The surface this nanobody covers is mostly helical: a hydrophobic patch of leucine, valine, alanine and tryptophan, bordered by a few basic residues and by a helix rich in acidic side chains. It belongs to a DNA-binding HxlR family transcriptional regulator from Catenuloplanes.

Target sequence: MTTQDAVDQLAASVFARHCTSRGILEDVAGKWGVLALAALNGGTYRFNALRRRVDGVSEKMLAQTLQALERDGLVRRDVQATIPPRVEYSLTPFGATVAGKVVELVELIQDEVDRRNVG

Starting nanobody: EVQLQASGGGLVQAGGSLRLSCAASGSRSVILGMAWYRQSPGKERELVAKSSSRKTEYADSVKGRFTISNDAAKNTVDLQMNSLKPEDTAVYYCNARLLGLIGGKIVFGKVWGQGTQVTVSS

Predicted structure:
């Protein structure tokens, strides 16, 4: 093993310790993550209401996205003990912070695109 | 499609107050944020106040006198206008910035409400 190989292995080990953050980042930065977080920034929704907001998403894709975001600690799935049971999705406190940053990024890009089009 | 309904304009004496309200309806797009613009005779439409998730912006001419607030549950944005001056006379327009999908791609959009007249007399 060369000295450079040892350095490379250490660097890979350091990034492996942060793999949870990379998984969260991938879930947040994907098309459906961006749209779901931006929509939930607007409030609490049942699944079909949220799917209507993210027009064009399949049921399977939205379910997978929400499950990932819930696992990441960004989305809360709340089951109300009513008849019939009511399931609602909302942002956790951390999720609200992340969704806010996502919306800020999108708005920044939109502002720059608008600036270029005005000339 | 998102539609905006603006209300609250009117005639008021200088130093007075008005509260404008804008309600968004429709369910097919993600609303990123809402804003108020105004247009005085002979001038271009200008931003008055802009609200999104974590950011508010105000035109310098209204800072300290106007407050934008939103109610995400009701999809409304209000503009509280205090210490009104004759130069605030304008048609006020609300605006919503949208994020949507067309052909599987994320797209940006904007929608405008009808104007509401604010007149501030000396």
């Amino acid at each position: 093993m060369t000295t450079q190989d040892a350095v490379d292995q250490l660097a890979a080990s350091v990034f492996a310790r942060h793999c949870t953050s990379r998984g969260i980042l991938e879930d947040v930065a994907g098309k459906w993550g961006v749209l779901a977080l931006a929509a939930l920034n607007g409030g609490t929704y049942r699944f079909n209401a949220l799917r209507r907001r993210v027009d064009g998403v399949s049921e399977k894709m939205l379910a997978q996205t929400l499950q990932a975001l819930e696992r990441d600690g960004l989305v809360r799935r709340d089951v109300q003990a009513t008849i019939p049971p009511r399931v609602e999705y909302s942002l956790t406190p951390f999720g609200a912070t992340v969704a806010g940053k996502v919306v800020e990024l999108v708005e920044l890009i939109q502002d720059e695109v608008d600036r270029r089009n005005v000339g | 499609e998102v539609q905006l309904q603006a209300s609250g304009g009117g005639l008021v004496q200088a130093g007075g107050s008005l509260r404008l309200s804008c309600a968004a309806s429709g369910s097919r797009s993600v609303i990123l944020g809402m804003a108020w613009y105004r247009q005085s005779p002979g001038k271009e439409r200008e931003l008055v106040a802009k609200s999104s998730s974590r950011k508010t912006e105000y035109a310098d001419s209204v800072k300290g006198r106007f407050t934008i607030s939103n109610d995400a549950a009701k999809n409304t944005v209000d503009l509280q206008m205090n210490s009104l001056k004759p130069e605030d006379t304008a048609v006020y327009y609300c605006n919503a910035r949208l994020l949507g999908l067309i052909g599987g791609k994320i797209v940006f959009g904007k929608v405008w409400g009808q104007g509401t007249q604010v007149t501030v007399s000396s």

All structures and outcomes here are computed, and none has been checked by experiment. Numbering runs sequentially along each chain, not by an antibody scheme. Each round mutates the best binder so far, called the reference, and is compared with it.

Round 1. Binder V30, in CDR1, rests against target A38 and A39. What does V30→I do?

Prediction: The design ranks better and becomes the reference. I30 keeps both alanines and also reaches target L35 and R53, although binder R54 loses its salt bridge to target E104. The extra carbon probably fills the hydrophobic patch more completely.

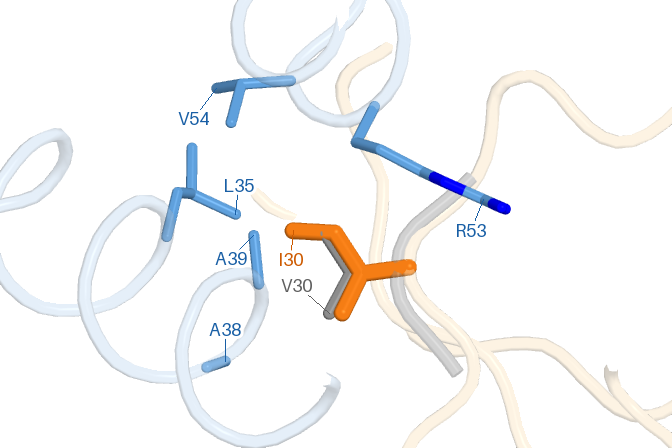
V30→I beside target L35, A38, A39, R53 and V54, with the old side chain gray, the new one orange and target residues blue. Each close-up shows one of several predicted models, with close polar atoms joined by dashes; the text counts only contacts that most of the models share.

Round 2. In CDR3, R97 forms a salt bridge with target E107, I106 lies against target K31 and L35, and G109 has no steady partner. How do R97→S, I106→L and G109→A fare together?

Prediction: They rank worse and are dropped. S97 only grazes E107, L106 keeps the contacts of isoleucine, and A109 finds no partner. The lost salt bridge is the likeliest cost, though this round cannot separate the mutations.

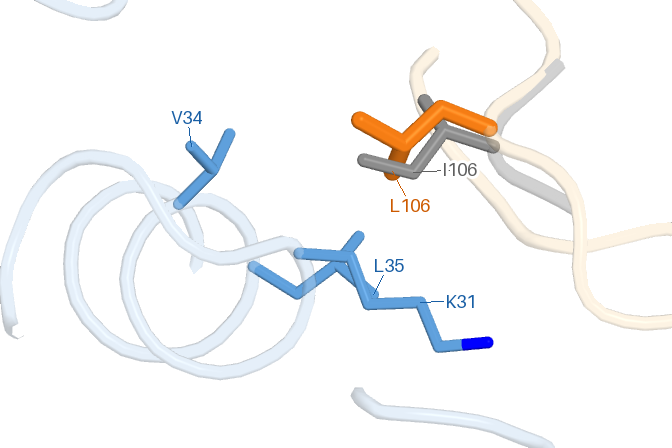
I106→L with target K31, V34 and L35.

Round 3. CDR1 residue R28 now only brushes target R52, R53 and D55. In CDR3, I106 touches target K31 and L35, while V107 makes no lasting contact. What follows from R28→G, I106→L and V107→A?

Prediction: Predicted affinity is higher, and all three are carried forward. The G28 backbone hydrogen-bonds to the backbones of target R53 and D55, and binder S29 pairs likewise with R53. Contacts at 106 and 107 are unchanged. Glycine may let CDR1 settle closer to the target's main chain, but its share is not isolated.

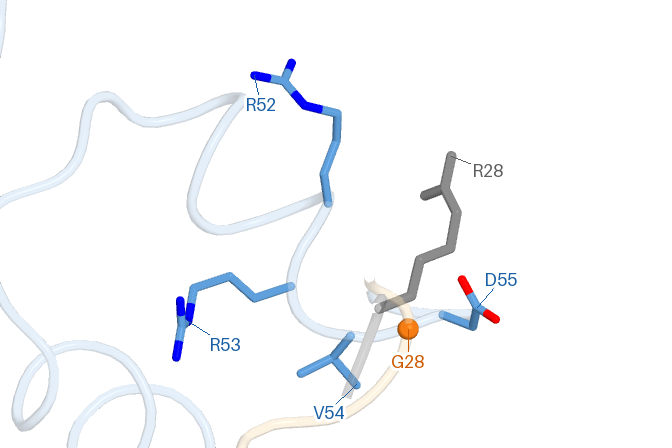
R28→G with target R52, R53, V54 and D55.

Round 4. G33, in CDR1, is just within reach of target E107. Does G33→S change the ranking?

Prediction: It ranks about the same, so the reference stands. S33 hydrogen-bonds to E107, and binder K50 trades its salt bridge with target D111 for one with E107. The new polar contacts may only repay the cost of displacing water.

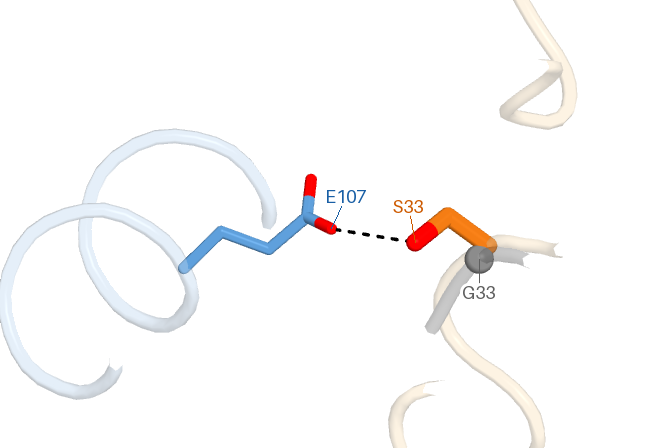
G33→S with target E107.

Round 5. S29 in CDR1 pairs with the backbone of target R53, T56 in CDR2 has no steady contact, and F108 in CDR3 leans on target V106 and Q110. What is the effect of S29→F, T56→A and F108→S?

Prediction: Predicted affinity is essentially unchanged, and none is kept. F29 and A56 have no partners, and the backbone bonds of binder positions 28 and 29 disappear. S108 hydrogen-bonds to Q110, while binder L99 picks up V106. Gains and losses may cancel, and the ring at 108 appears dispensable.

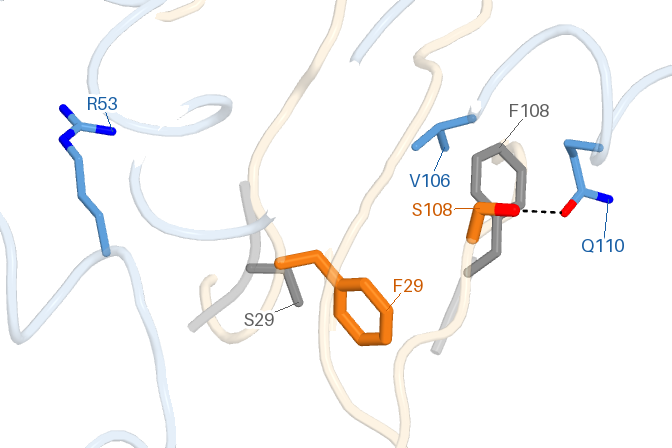
F108→S and S29→F with target R53, V106 and Q110.

Round 6. Binder G28 bonds to the backbones of target R53 and D55, I31 in CDR1 has no regular partner, and L106 sits on target K31 and L35. Where do G28→N, I31→A and L106→W leave the design?

Prediction: It ranks far worse, and the reference stays. N28 lies against target R52 and R53 without the backbone bonds, and W106 adds target V34. Asparagine may displace CDR1, tryptophan may be too bulky, or I31 may have supported its loop from within.

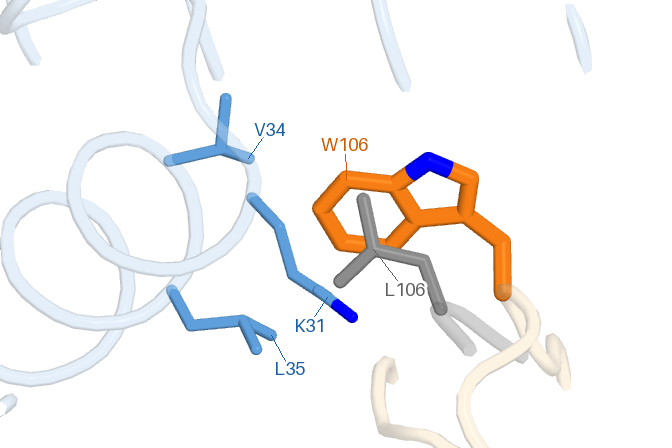
L106→W with target K31, V34 and L35.

Round 7. Binder S53, in CDR2, skims target N41, G100 and V103. Binder L106 covers target K31 and L35, and F108 covers target V106 and Q110. What happens with S53→I, L106→F and F108→W?

Prediction: The result is a predicted loss, so the set is discarded. I53 meets N41, F106 adds target V34, and W108 keeps Q110 but leaves V106. The backbone bonds of binder G28 and S29 also go. The larger side chains perhaps shift how the nanobody sits.

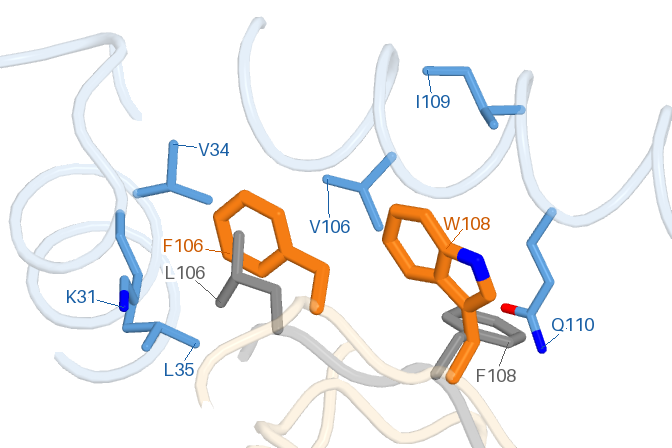
L106→F and F108→W with target K31, V34, L35, V106, I109 and Q110.

Round 8. L99 in CDR3 touches target L35, G28 holds the backbones of target R53 and D55, and F108 meets target V106 and Q110. How does a design with G28→L, L99→M and F108→H compare?

Prediction: Its predicted affinity is much lower, and it is set aside. M99 extends to target V34 and V106, and H108 keeps the partners of phenylalanine. L28, however, touches target R52 instead of making backbone bonds, and binder S29, I30 and L32 each lose a contact. A disturbed CDR1 is a plausible cause, though the other mutations may contribute.

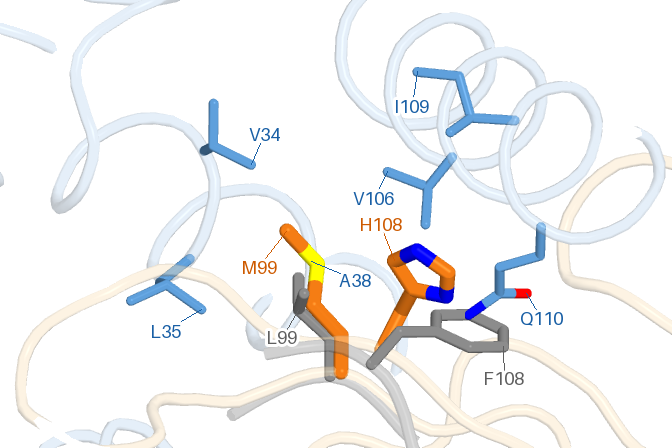
L99→M and F108→H with target V34, L35, A38, V106, I109 and Q110.

Round 9. Binder R97 is salt-bridged to target E107. What does R97→S do by itself?

Prediction: The design ranks worse, and the reference keeps arginine. S97 makes only glancing contact with target Q110, and binder L101 slips off target V54 and V57. In this background, removing arginine seems to leave E107 without an adequate partner, which would also fit round 2.

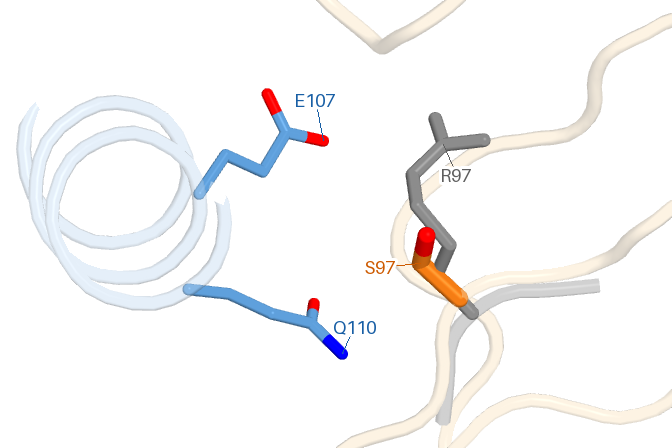
R97→S with target E107 and Q110.

Round 10. Binder G28 pairs with target R53 and D55, L106 rests on target K31 and L35, and F108 on target V106 and Q110. What comes of G28→T, L106→E and F108→G?

Prediction: A large predicted loss leaves the reference in place. The nanobody cannot be positioned reliably, so no new contacts can be read. A branched residue in place of glycine, a charge on the hydrophobic patch and a missing side chain at 108 could each contribute.

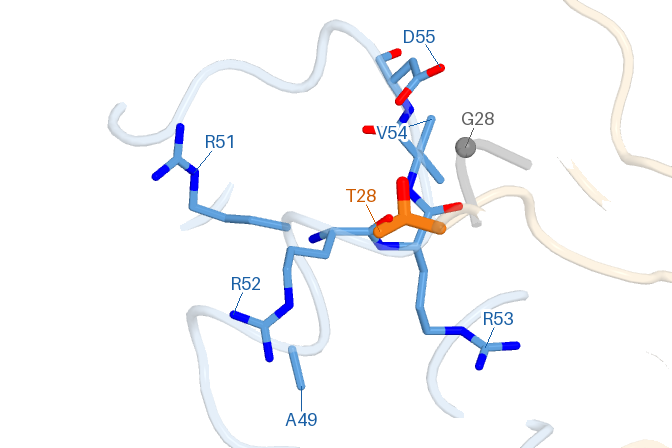
G28→T, laid onto the earlier design's pose, with target A49, R51, R52, R53, V54 and D55.

Round 11. Binder I30 nestles among target L35, A38, A39 and V54. In CDR3, G100 grazes target L35 and V54, and the G104 backbone hydrogen-bonds to target K31. How do I30→F, G100→K and G104→S perform?

Prediction: They rank far worse and are not adopted. The modelled arrangement is again too uncertain to interpret. Phenylalanine may overfill a space that suits isoleucine, or CDR3 may need its glycines to take its shape.

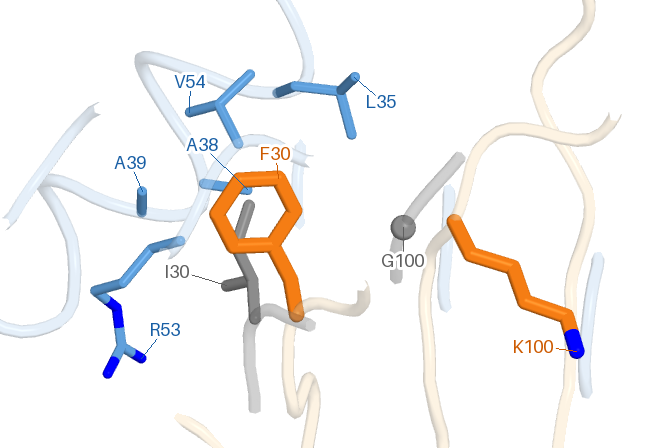
I30→F and G100→K with target L35, A38, A39, R53 and V54.

Round 12. The ring of binder F108 contacts target V106 and Q110. What does F108→E bring?

Prediction: Predicted affinity is lower, and the mutation is dropped. E108 hydrogen-bonds to Q110 but loses V106, and binder R97 swings from target E107 to D111 and D114. Serine makes the same Q110 contacts in round 5 without a net loss, so the likely problem is negative charge beside an acidic helix.

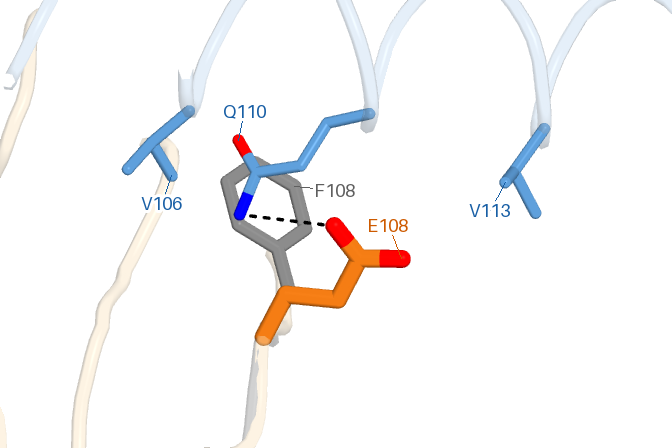
F108→E with target V106, Q110 and V113.

Round 13. Target E107 is lightly touched by binder G33 and salt-bridged by R97, while binder F108 lies on target V106 and Q110. What results from combining G33→S, R97→S and F108→S?

Prediction: The combination is a predicted gain and becomes the reference. S33 hydrogen-bonds to E107, S97 rests against it, and binder K50 supplies a salt bridge to it. S108 hydrogen-bonds to Q110 and binder L99 reaches V106, although the backbone bonds of G28 and S29 are lost. Alone, G33→S is neutral and R97→S is a loss, while F108→S has appeared in a neutral set, so the effects seem to depend on one another. Arginine may become dispensable once S33 and K50 satisfy E107, letting small residues fit closely along the helix.

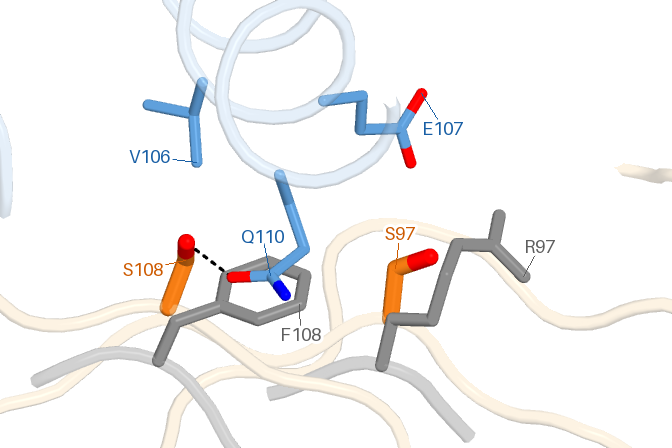
F108→S and R97→S with target V106, E107 and Q110.

Round 14. In this reference, S29 of CDR1 has no steady target contact. Does S29→F matter?

Prediction: The ranking holds level, and serine stays. F29 finds no partner either, probably because it points away from the target.

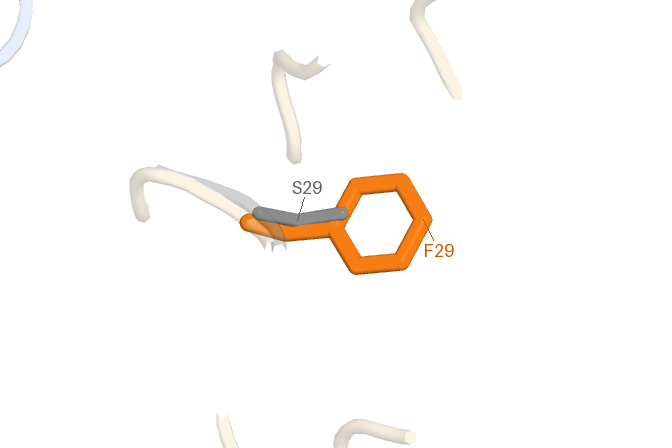
S29→F, with no target residue close enough to be drawn.

Round 15. K55 in CDR2 brushes target E104, binder S97 touches target E107, and binder L106 spans target K31, V34 and L35. What do K55→N, S97→Y and L106→E produce?

Prediction: They produce a large predicted loss and are not kept. Y97 contacts target E107, Q110 and D111, hydrogen-bonding to the last, but N55 and E106 have no steady partners. Binder G104 lets go of K31, and S108 of Q110. Glutamate probably suits the hydrophobic patch poorly, and tyrosine may crowd S108 away.

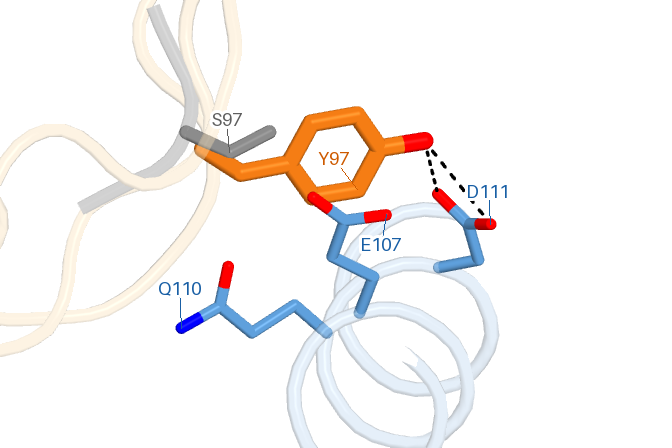
S97→Y with target E107, Q110 and D111.

The best design overall is that of round 13, carrying R28→G, V30→I, G33→S, R97→S, I106→L, V107→A and F108→S. It ranks far better than the start, and its interface is predicted with confidence.

Final sequence: EVQLQASGGGLVQAGGSLRLSCAASGSGSIILSMAWYRQSPGKERELVAKSSSRKTEYADSVKGRFTISNDAAKNTVDLQMNSLKPEDTAVYYCNASLLGLIGGKLASGKVWGQGTQVTVSS

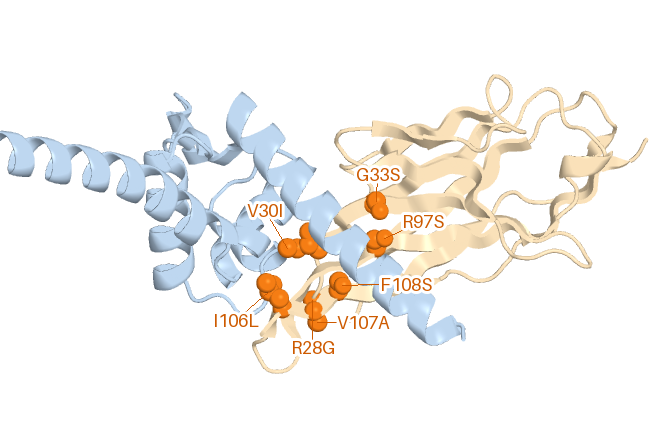
The final complex, with the target pale blue, the binder pale orange and the side chains that differ from the start as orange spheres.

The predictions favor medium-sized aliphatic side chains on the hydrophobic patch. Binder I30, L99, L101 and L106 surround target L35, while binder L32 covers target V103 and V106. Among these, only isoleucine at 30 is shown to help by itself. Along the acidic helix, they favor serines at binder positions 33, 97 and 108 as a set, with binder K50 pairing with target E107 and binder K110 with target D111 and D114. Glycine is the favored choice at binder position 28, although its backbone bonds are not essential, and binder G104 holds target K31 through its backbone.

The predictions disfavor glutamate at binder position 108, and removing R97 without other partners for target E107. On weaker evidence, because the mutations come in groups, they also disfavor glutamate or aromatic rings at binder position 106, phenylalanine at 30, and replacing the glycines at 28, 100 and 104.